Design review of a nanobody against a peptidase A2 domain

A glutamate, the only acidic residue at the site, sat on a strand among the hydrophobic and polar side chains that this nanobody covered. It belonged to the target, a peptidase A2 domain-containing protein from an Acidobacteriota bacterium. All structures and binding outcomes here were predicted by a model, and none was measured.

Target sequence, possibly one domain of the protein: MAEQLTFDVKHIYPDDVDGITLEVILISGTTSTRTKAKLDCGADHCIFSREVGLKLGIDIESGLPKRMSSLTGTLDTFGHEITIQVAGIALHSVVYFAKHAGLPRNLLGRHGCIRQMFVGLVDYDNTLYLSPYSR

Starting nanobody, 114 residues: QVQLVETGGGLVQPGGSLRLSCTASGFTRIINLWTWYRQAPGKQRELVAVILVFSGYTNYTDSVRGRFTISRDNTKNMVYLQMNSLKPEDTAVYYCNVQLSDSWGQGTQVTVSS

Folding the sequences together gives this model.
Amino acid sequence: MAEQLTFDVKHIYPDDVDGITLEVILISGTTSTRTKAKLDCGADHCIFSREVGLKLGIDIESGLPKRMSSLTGTLDTFGHEITIQVAGIALHSVVYFAKHAGLPRNLLGRHGCIRQMFVGLVDYDNTLYLSPYSR
Amino acid sequence: QVQLVETGGGLVQPGGSLRLSCTASGFTRIINLWTWYRQAPGKQRELVAVILVFSGYTNYTDSVRGRFTISRDNTKNMVYLQMNSLKPEDTAVYYCNVQLSDSWGQGTQVTVSS
């Protein structure tokens, strides 16, 4: 007996070494910025570079502090209320910005992004299916 | 229109506890992001706590971490802020918000004094 999900969005991503990447628009109040982020179901949080936070006009250190662990060490971040637009889907979330410059890539993680959506992945076809989560 | 109602404030001695409630109405979608803010007289509104209901994720500003707990009511559009070990510095009007809305309730006053 087959299980079925219905999706609003089909997104084809490049077949390259950067992984499963998406264009995102981050919105803080009246300021927005466009960037790219890797969809990463192994990341607990959405993490963006300090530079992205500065473009949004955010006082980065005034956010909710969070020290994050990774395979390469620890990362100090600050959480802010952000609207993420990805694939035409608006997600109201907490997004963490790195304290220090030089974050190598932005991540769309479980809390704040993936847990707000139904996600289908057919990686052989470089295809990602998305819908807002609805119960 | 979004309507937010905060309740549960009051006067309490240092070391005491209060439980604030926030109800939201006027939404047509399930509410994921809930926040608590506070504003002391003459100061800017500051973020205190967040919850992402779909994941159960919570976080807090450092001055309240370990003393305050944000939680949800599974059956209602409601969240709580359990405030323990209250200090005079916690005296403020407390506001909730949902989904980064521009709508604000009247807030609920918390006063901590001996």

Numbering runs sequentially along each chain and follows no antibody scheme. At the start, that glutamate, Glu81, hydrogen bonded to the binder's framework Tyr37. CDR1 and CDR3 lay against the target's Glu81 and His92, while CDR2 reached from its Leu64, Val94 and Tyr96 to His111 and Arg115. Each mutant was made from the current lead, initially this starting design, and compared with it.

Mutant 1. The predicted affinity conferred by changing phenylalanine 54 to glycine, in CDR2, trailed that of the current lead. The ring had rested against the target's Gln116 and Tyr133, and the backbone had hydrogen bonded to Arg115. The mutant could not be placed reliably. Lost packing or a looser loop may have been the cost in this background, and the change was dropped.

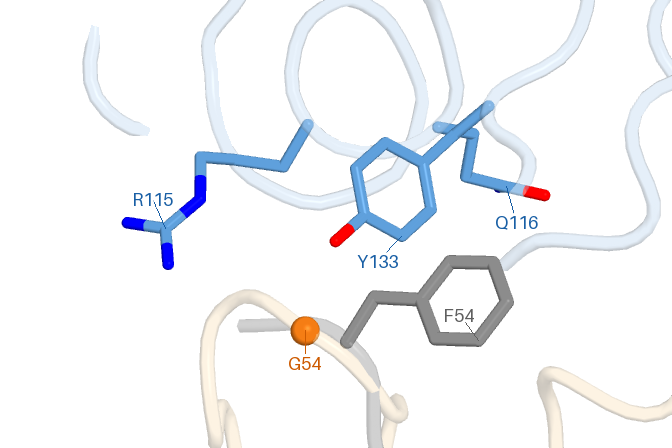
Phenylalanine 54 to glycine, overlaid on the earlier pose, with the old side chain in gray, the new residue in orange and the target's Arg115, Gln116 and Tyr133 in blue. The close-ups each come from a single predicted structure, whose polar contacts are dashed; the discussion ignores those that don't recur across predictions.

Mutant 2. The CDR1 variant combining arginine 29 to serine, isoleucine 30 to asparagine and leucine 33 to glutamine lost much of its predicted affinity and was discarded. Leu33 had lain against the target's His92 and Ser93, Ile30 had grazed Arg135, and Arg29 had lacked a steady partner. No dependable pose emerged, and the loss could not be assigned to any one change.

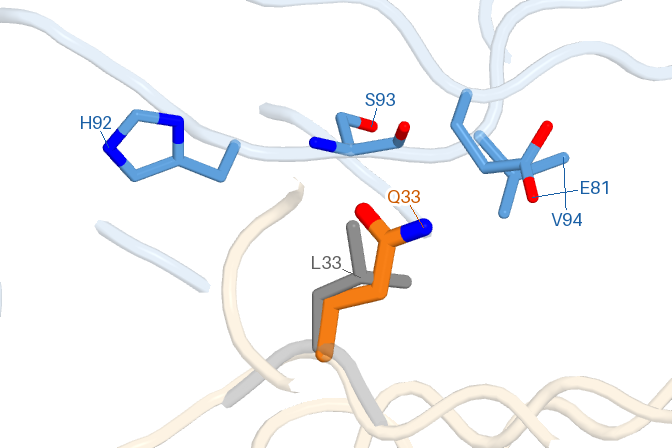
Leucine 33 to glutamine, overlaid on the earlier pose beside the target's Glu81, His92, Ser93 and Val94.

Mutant 3. Once isoleucine 31 to valine and leucine 33 to glutamine in CDR1 were introduced with leucine 52 to aspartate in CDR2, the modelled interaction strengthened. Where leucine had only packed, Gln33 hydrogen bonded to the target's Ser93 and the backbone of Val94. Asp52 stayed against the target's His111 and added a hydrogen bond to it, while position 31 still made no steady contact. Polar groups probably suited these partners better, although no change was isolated. The binder's Ser55 gave up its bond to His111, and its Phe54 left Gln116 and Tyr133. This mutant became the current lead.

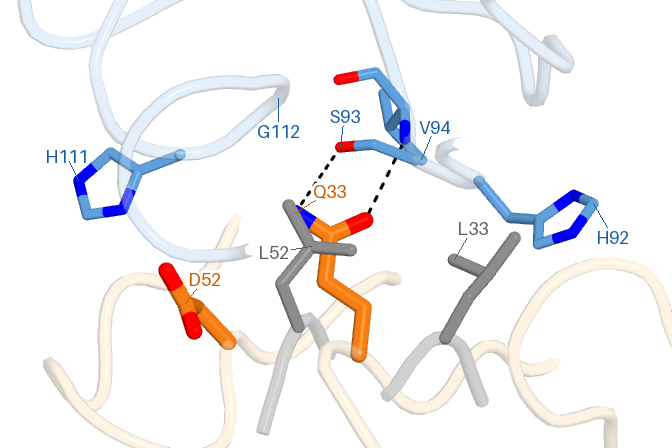
Leucine 33 to glutamine and leucine 52 to aspartate, with the target's His92, Ser93, Val94 and His111.

Mutant 4. The affinity computed for glutamine 33 to tryptophan in CDR1, with glutamine 99 to tyrosine and leucine 100 to lysine in CDR3, fell far below that of the current lead. Gln99 had touched the target's His92, and Leu100 its Glu81 and Ile82. The new pose was uncertain, but tryptophan probably could not reproduce the hydrogen bonds of Gln33, and lysine may have suited the hydrophobic Ile82 poorly. None of the changes was kept.

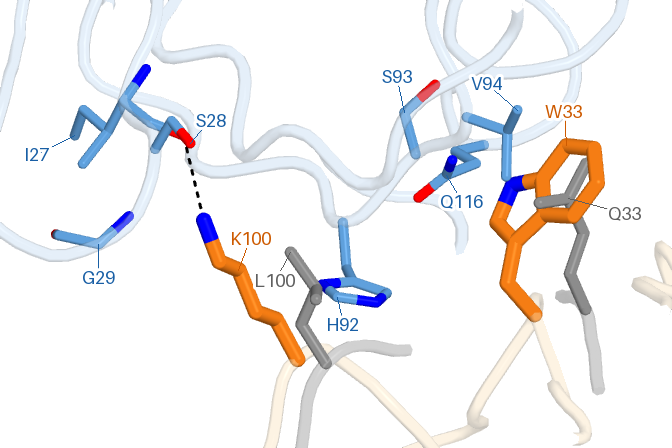
Glutamine 33 to tryptophan and leucine 100 to lysine, with target residues including Ile27, His92, Ser93 and Val94.

Mutant 5. The serine 101 to asparagine variant, in CDR3, lost predicted affinity heavily and was set aside. Ser101 had made no steady contact with the target, and the mutant had no trustworthy pose, so the contacts did not explain the result.

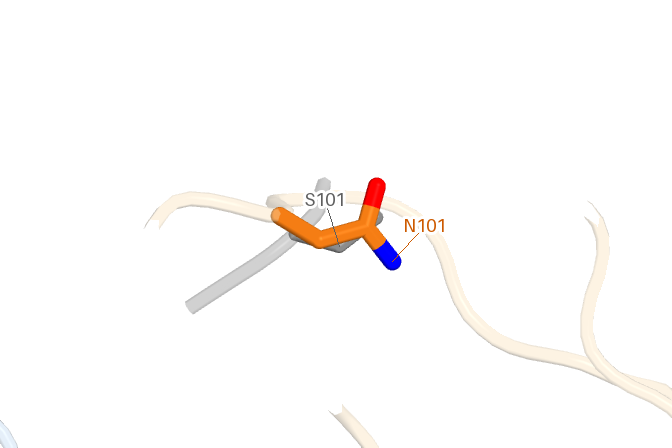
Serine 101 to asparagine, overlaid on the earlier pose, with no target residue near enough to draw.

Mutant 6. With arginine 29 to leucine in CDR1, and phenylalanine 54 to glutamate and tyrosine 57 to leucine in CDR2, the predicted interaction weakened greatly. In the current lead, Arg29 hydrogen bonded to the target's His92 and Phe54 leaned on Arg115, while Tyr57 lay against His45 and Lys66 and bonded to Tyr96. Leucine side chains could supply neither hydrogen bond, which may partly explain why no clear pose formed. The lead stood.

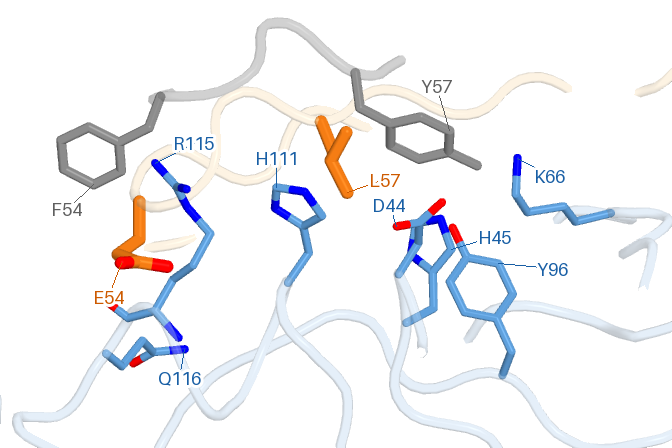
Tyrosine 57 to leucine and phenylalanine 54 to glutamate, with target residues including His45, Lys66, Tyr96 and Arg115.

Mutant 7. The affinity expected from glutamine 33 to leucine and threonine 35 to lysine in CDR1, plus asparagine 59 to valine in CDR2, trailed the current lead's by a wide margin. All three original residues had made hydrogen bonds to the target: Gln33 to Ser93 and the Val94 backbone, Thr35 to Glu81, and Asn59 to Tyr96 and the Pro65 backbone. Leucine and valine lacked the polar groups, and lysine may have been too long despite its complementary charge. The mutant could not be positioned with confidence and was dropped.

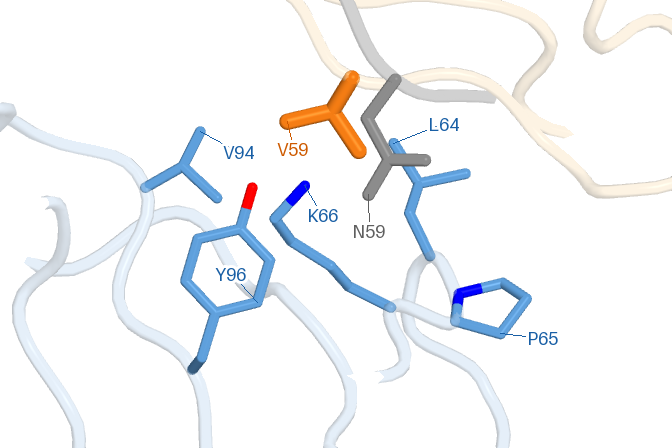
Asparagine 59 to valine, with the target's Leu64, Pro65, Lys66, Val94 and Tyr96.

Mutant 8. The variant carrying arginine 29 to methionine, valine 50 to methionine and leucine 100 to tyrosine, one change in each CDR, suffered a large loss of predicted affinity. Val50 had fitted against the target's Leu64 and Val94, and Leu100 against Glu81 and Ile82. Larger side chains may have crowded these spots, and methionine could not replace the Arg29 bond to the target's His92. No reliable pose was available to check either idea, and the lead was retained.

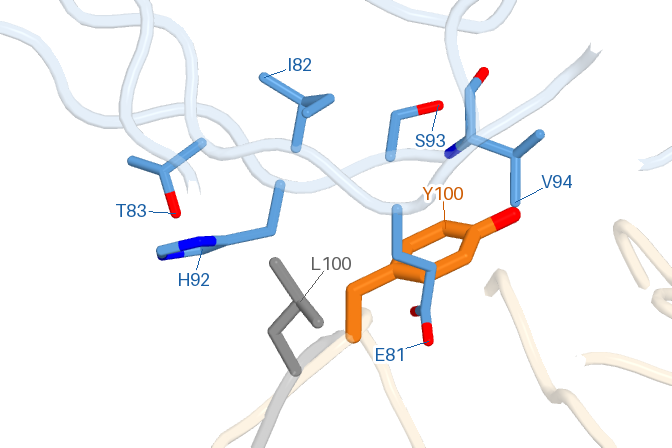
Leucine 100 to tyrosine, overlaid on the earlier pose near the target's Glu81, Ile82, Thr83 and His92.

Mutant 9. Once tyrosine 57 to glycine was introduced in CDR2, the modelled interaction weakened sharply and the pose became uncertain. This single change removed the ring that had met the target's His45 and Lys66, along with the hydrogen bond to Tyr96. It suggested that the tyrosine mattered in its own right, perhaps also by steadying the loop. Tyr57 stayed.

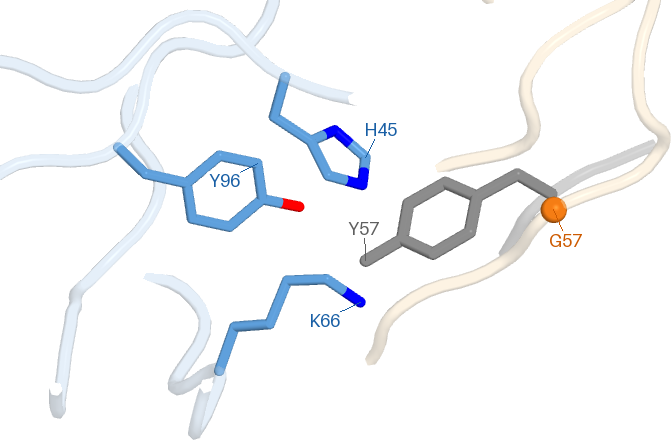
Tyrosine 57 to glycine, with the target's His45, Lys66 and Tyr96.

Mutant 10. The predicted affinity conferred by asparagine 32 to arginine and threonine 35 to glycine in CDR1, with valine 50 to aspartate in CDR2, was far below the current lead's. Asn32 had bonded to the target's His111 backbone and touched Gln116, and Thr35 had bonded to Glu81. Losing those contacts, or putting a charge against the target's hydrophobic Leu64 and Val94, could each have contributed. The mutant found no convincing pose and was discarded.

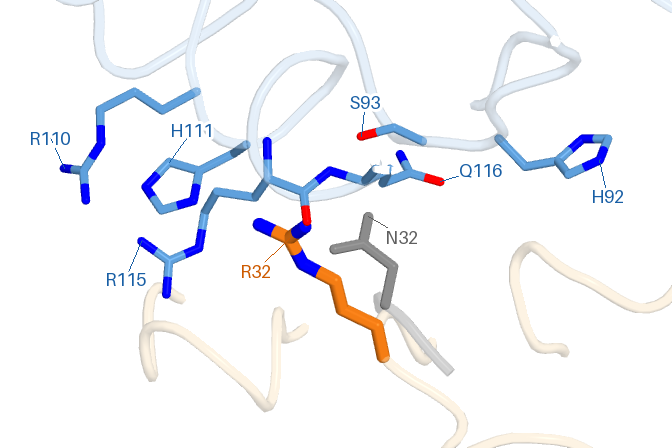
Asparagine 32 to arginine, overlaid on the earlier pose near the target's His92, His111, Arg115 and Gln116.

Mutant 11. The tyrosine 57 to methionine variant lost predicted affinity, though less than the glycine variant had. Met57 settled against the target's His111 in place of the contacts with His45, Lys66 and Tyr96. A flexible hydrophobic chain apparently made only a partial substitute for the ring and hydroxyl, and it was not kept.

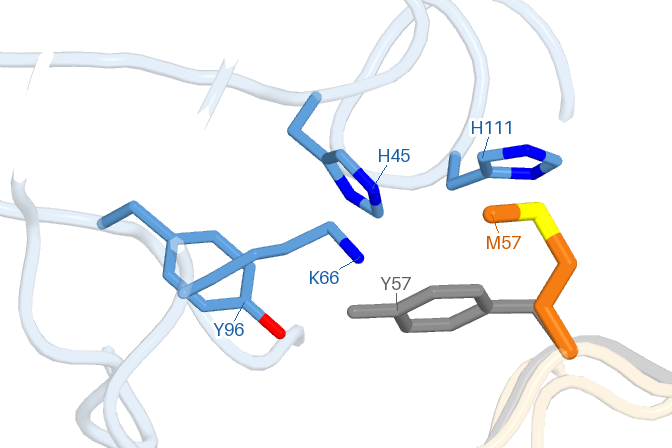
Tyrosine 57 to methionine, with the target's His45, Lys66, Tyr96 and His111.

Mutant 12. Once valine 53 to asparagine was introduced in CDR2, the computed interaction strengthened. Neither residue steadily touched the target, and the binder's Gln33 even lost its hydrogen bond to Ser93, so the contacts did not account for the gain. Asn53 was carried forward in the new lead.

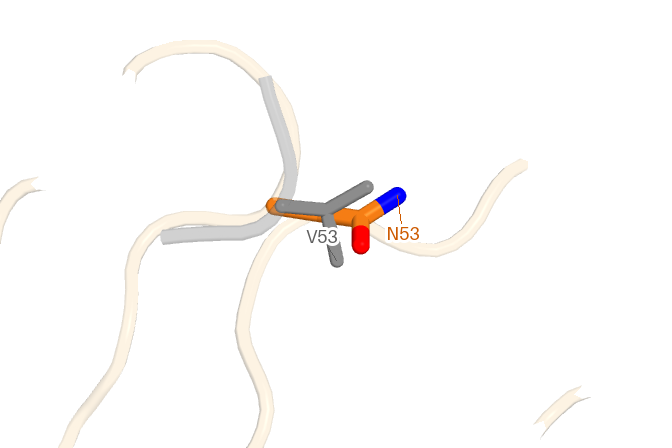
Valine 53 to asparagine, with no target residue near enough to draw.

Mutant 13. The predicted affinity conferred by arginine 29 to lysine in CDR1, phenylalanine 54 to glycine and threonine 58 to glutamate in CDR2, and serine 101 to asparagine in CDR3 exceeded that of the current lead. Lys29 gave up the hydrogen bond that arginine had by then made to the target's Ala90 backbone, and Gly54 only brushed Arg115, where the ring had packed. Positions 58 and 101 had no steady partners before or after, but the binder's Gln33 regained its bond to Ser93. No single change could take the credit. Gly54 and Asn101 had each been unfavorable alone in earlier leads, so their effects seemed to depend on the surrounding sequence. All four changes were kept.

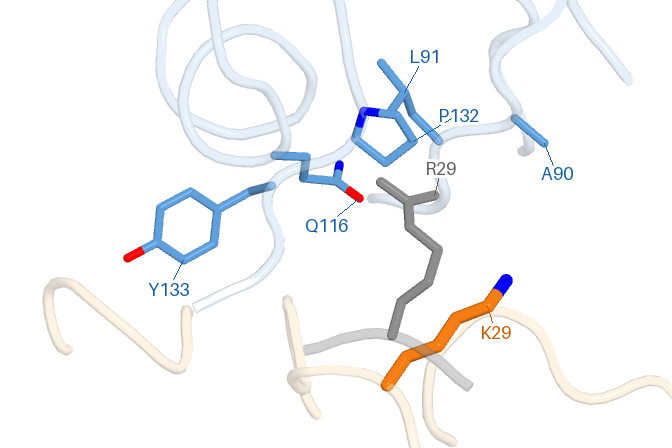
Arginine 29 to lysine, with the target's Ala90, Leu91, Gln116, Pro132 and Tyr133.

Mutant 14. The serine 55 to tyrosine variant, in CDR2, lost modelled affinity and was dropped. Serine had lightly touched the target's His111 and Arg115, whereas tyrosine found no steady partner. The binder's Gln33 gained packing against Val94, but its Asn32 lost a bond that it had been making to the His92 backbone. The bulky ring may have shifted the neighboring loop.

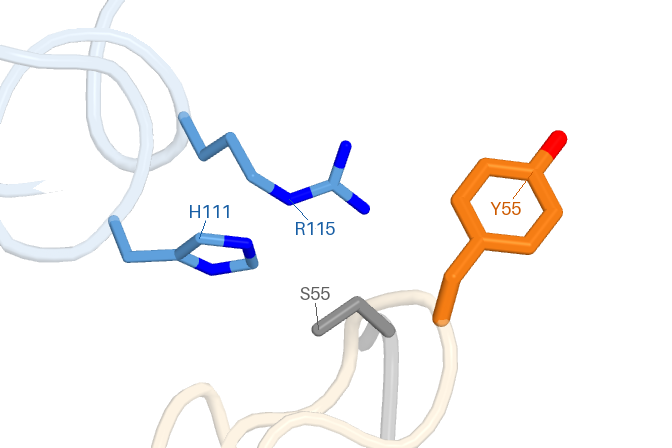
Serine 55 to tyrosine, with the target's His111 and Arg115.

Mutant 15. After the change of tyrosine 57 to lysine, the predicted interaction weakened greatly. Tyr57 had rested on the target's His45, but the mutant adopted a different pose, with Lys57 against Glu23. A flexible, charged chain probably could not support the original arrangement as the ring had. The current lead was unchanged.

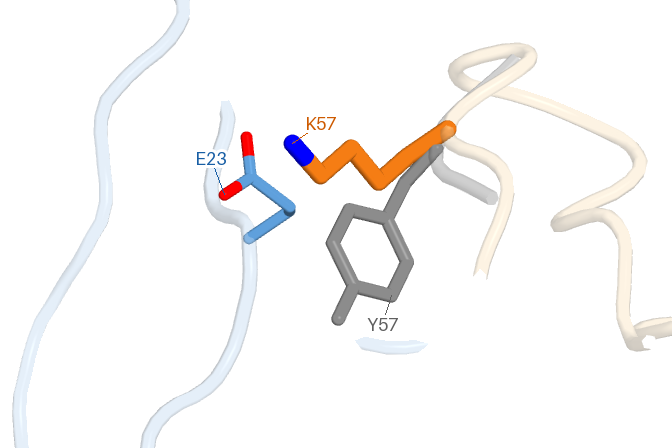
Tyrosine 57 to lysine beside the target's Glu23, with the old binder overlaid on the new pose.

Mutant 16. The affinity computed for isoleucine 30 to arginine and glutamine 33 to leucine in CDR1, aspartate 52 to leucine in CDR2 and glutamine 99 to asparagine in CDR3 fell far short of the current lead's. Ile30 had lain along the target's Tyr133, Ser134 and Arg135, and Gln99 against His92. Asp52 had by then paired its His111 hydrogen bond with a salt bridge to Arg115. Restoring both leucines removed the polar groups at 33 and 52, and Arg30 may have been repelled by Arg135. The pose was unresolved, the causes could not be separated, and the changes were discarded.

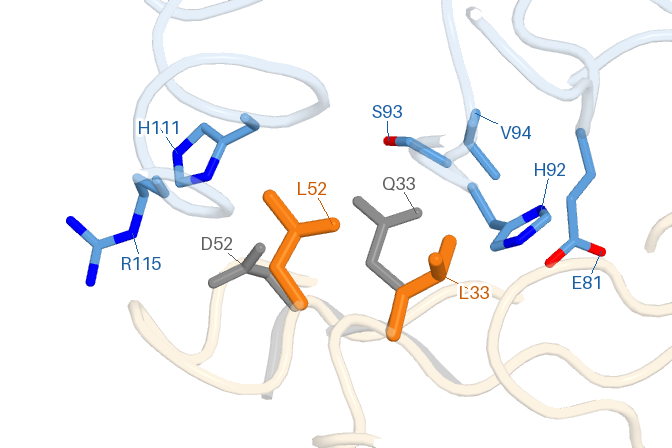
Aspartate 52 to leucine and glutamine 33 to leucine, overlaid on the earlier pose near the target's Ser93, Val94, His111 and Arg115.

Mutant 13 was the best design overall, with a confidently modelled interface and far better predicted binding than the start. It carried Lys29, Val31, Gln33, Asp52, Asn53, Gly54, Glu58 and Asn101.

Final sequence: QVQLVETGGGLVQPGGSLRLSCTASGFTKIVNQWTWYRQAPGKQRELVAVIDNGSGYENYTDSVRGRFTISRDNTKNMVYLQMNSLKPEDTAVYYCNVQLNDSWGQGTQVTVSS

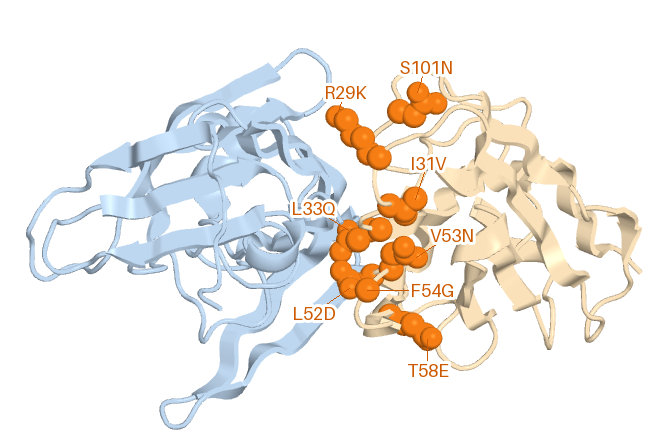
The whole final complex, with the target in pale blue, the binder in pale orange and the side chains that differ from the start as orange spheres.

The predictions favored a binder with hydrogen-bonding side chains around compact hydrophobic contacts. Gln33 met the target's Ser93 and Val94 backbone, Asp52 met His111 and Arg115, Thr35 and Tyr37 held Glu81, and Asn59 bonded to Tyr96 and the Pro65 backbone. Aliphatic residues supplied the packing, with Leu47 and Val50 on the target's Leu64, Leu100 on Ile82, and Ile30 along the end of the chain. The clearest preference at a contact was for tyrosine at 57, beside the target's His45, where glycine, methionine and lysine each lowered predicted affinity.

The predictions disfavored tyrosine at binder position 55, as well as combinations that replaced Gln33, Asp52 or Asn59 with hydrophobic residues, altered Thr35, or put bulk or charge at 50 and 100. Those grouped results were weaker evidence about any one position. Positions 53 and 101 moved the predictions without steady contacts, and the results at 54 and 101 argued for retesting a change whenever the surrounding sequence differs.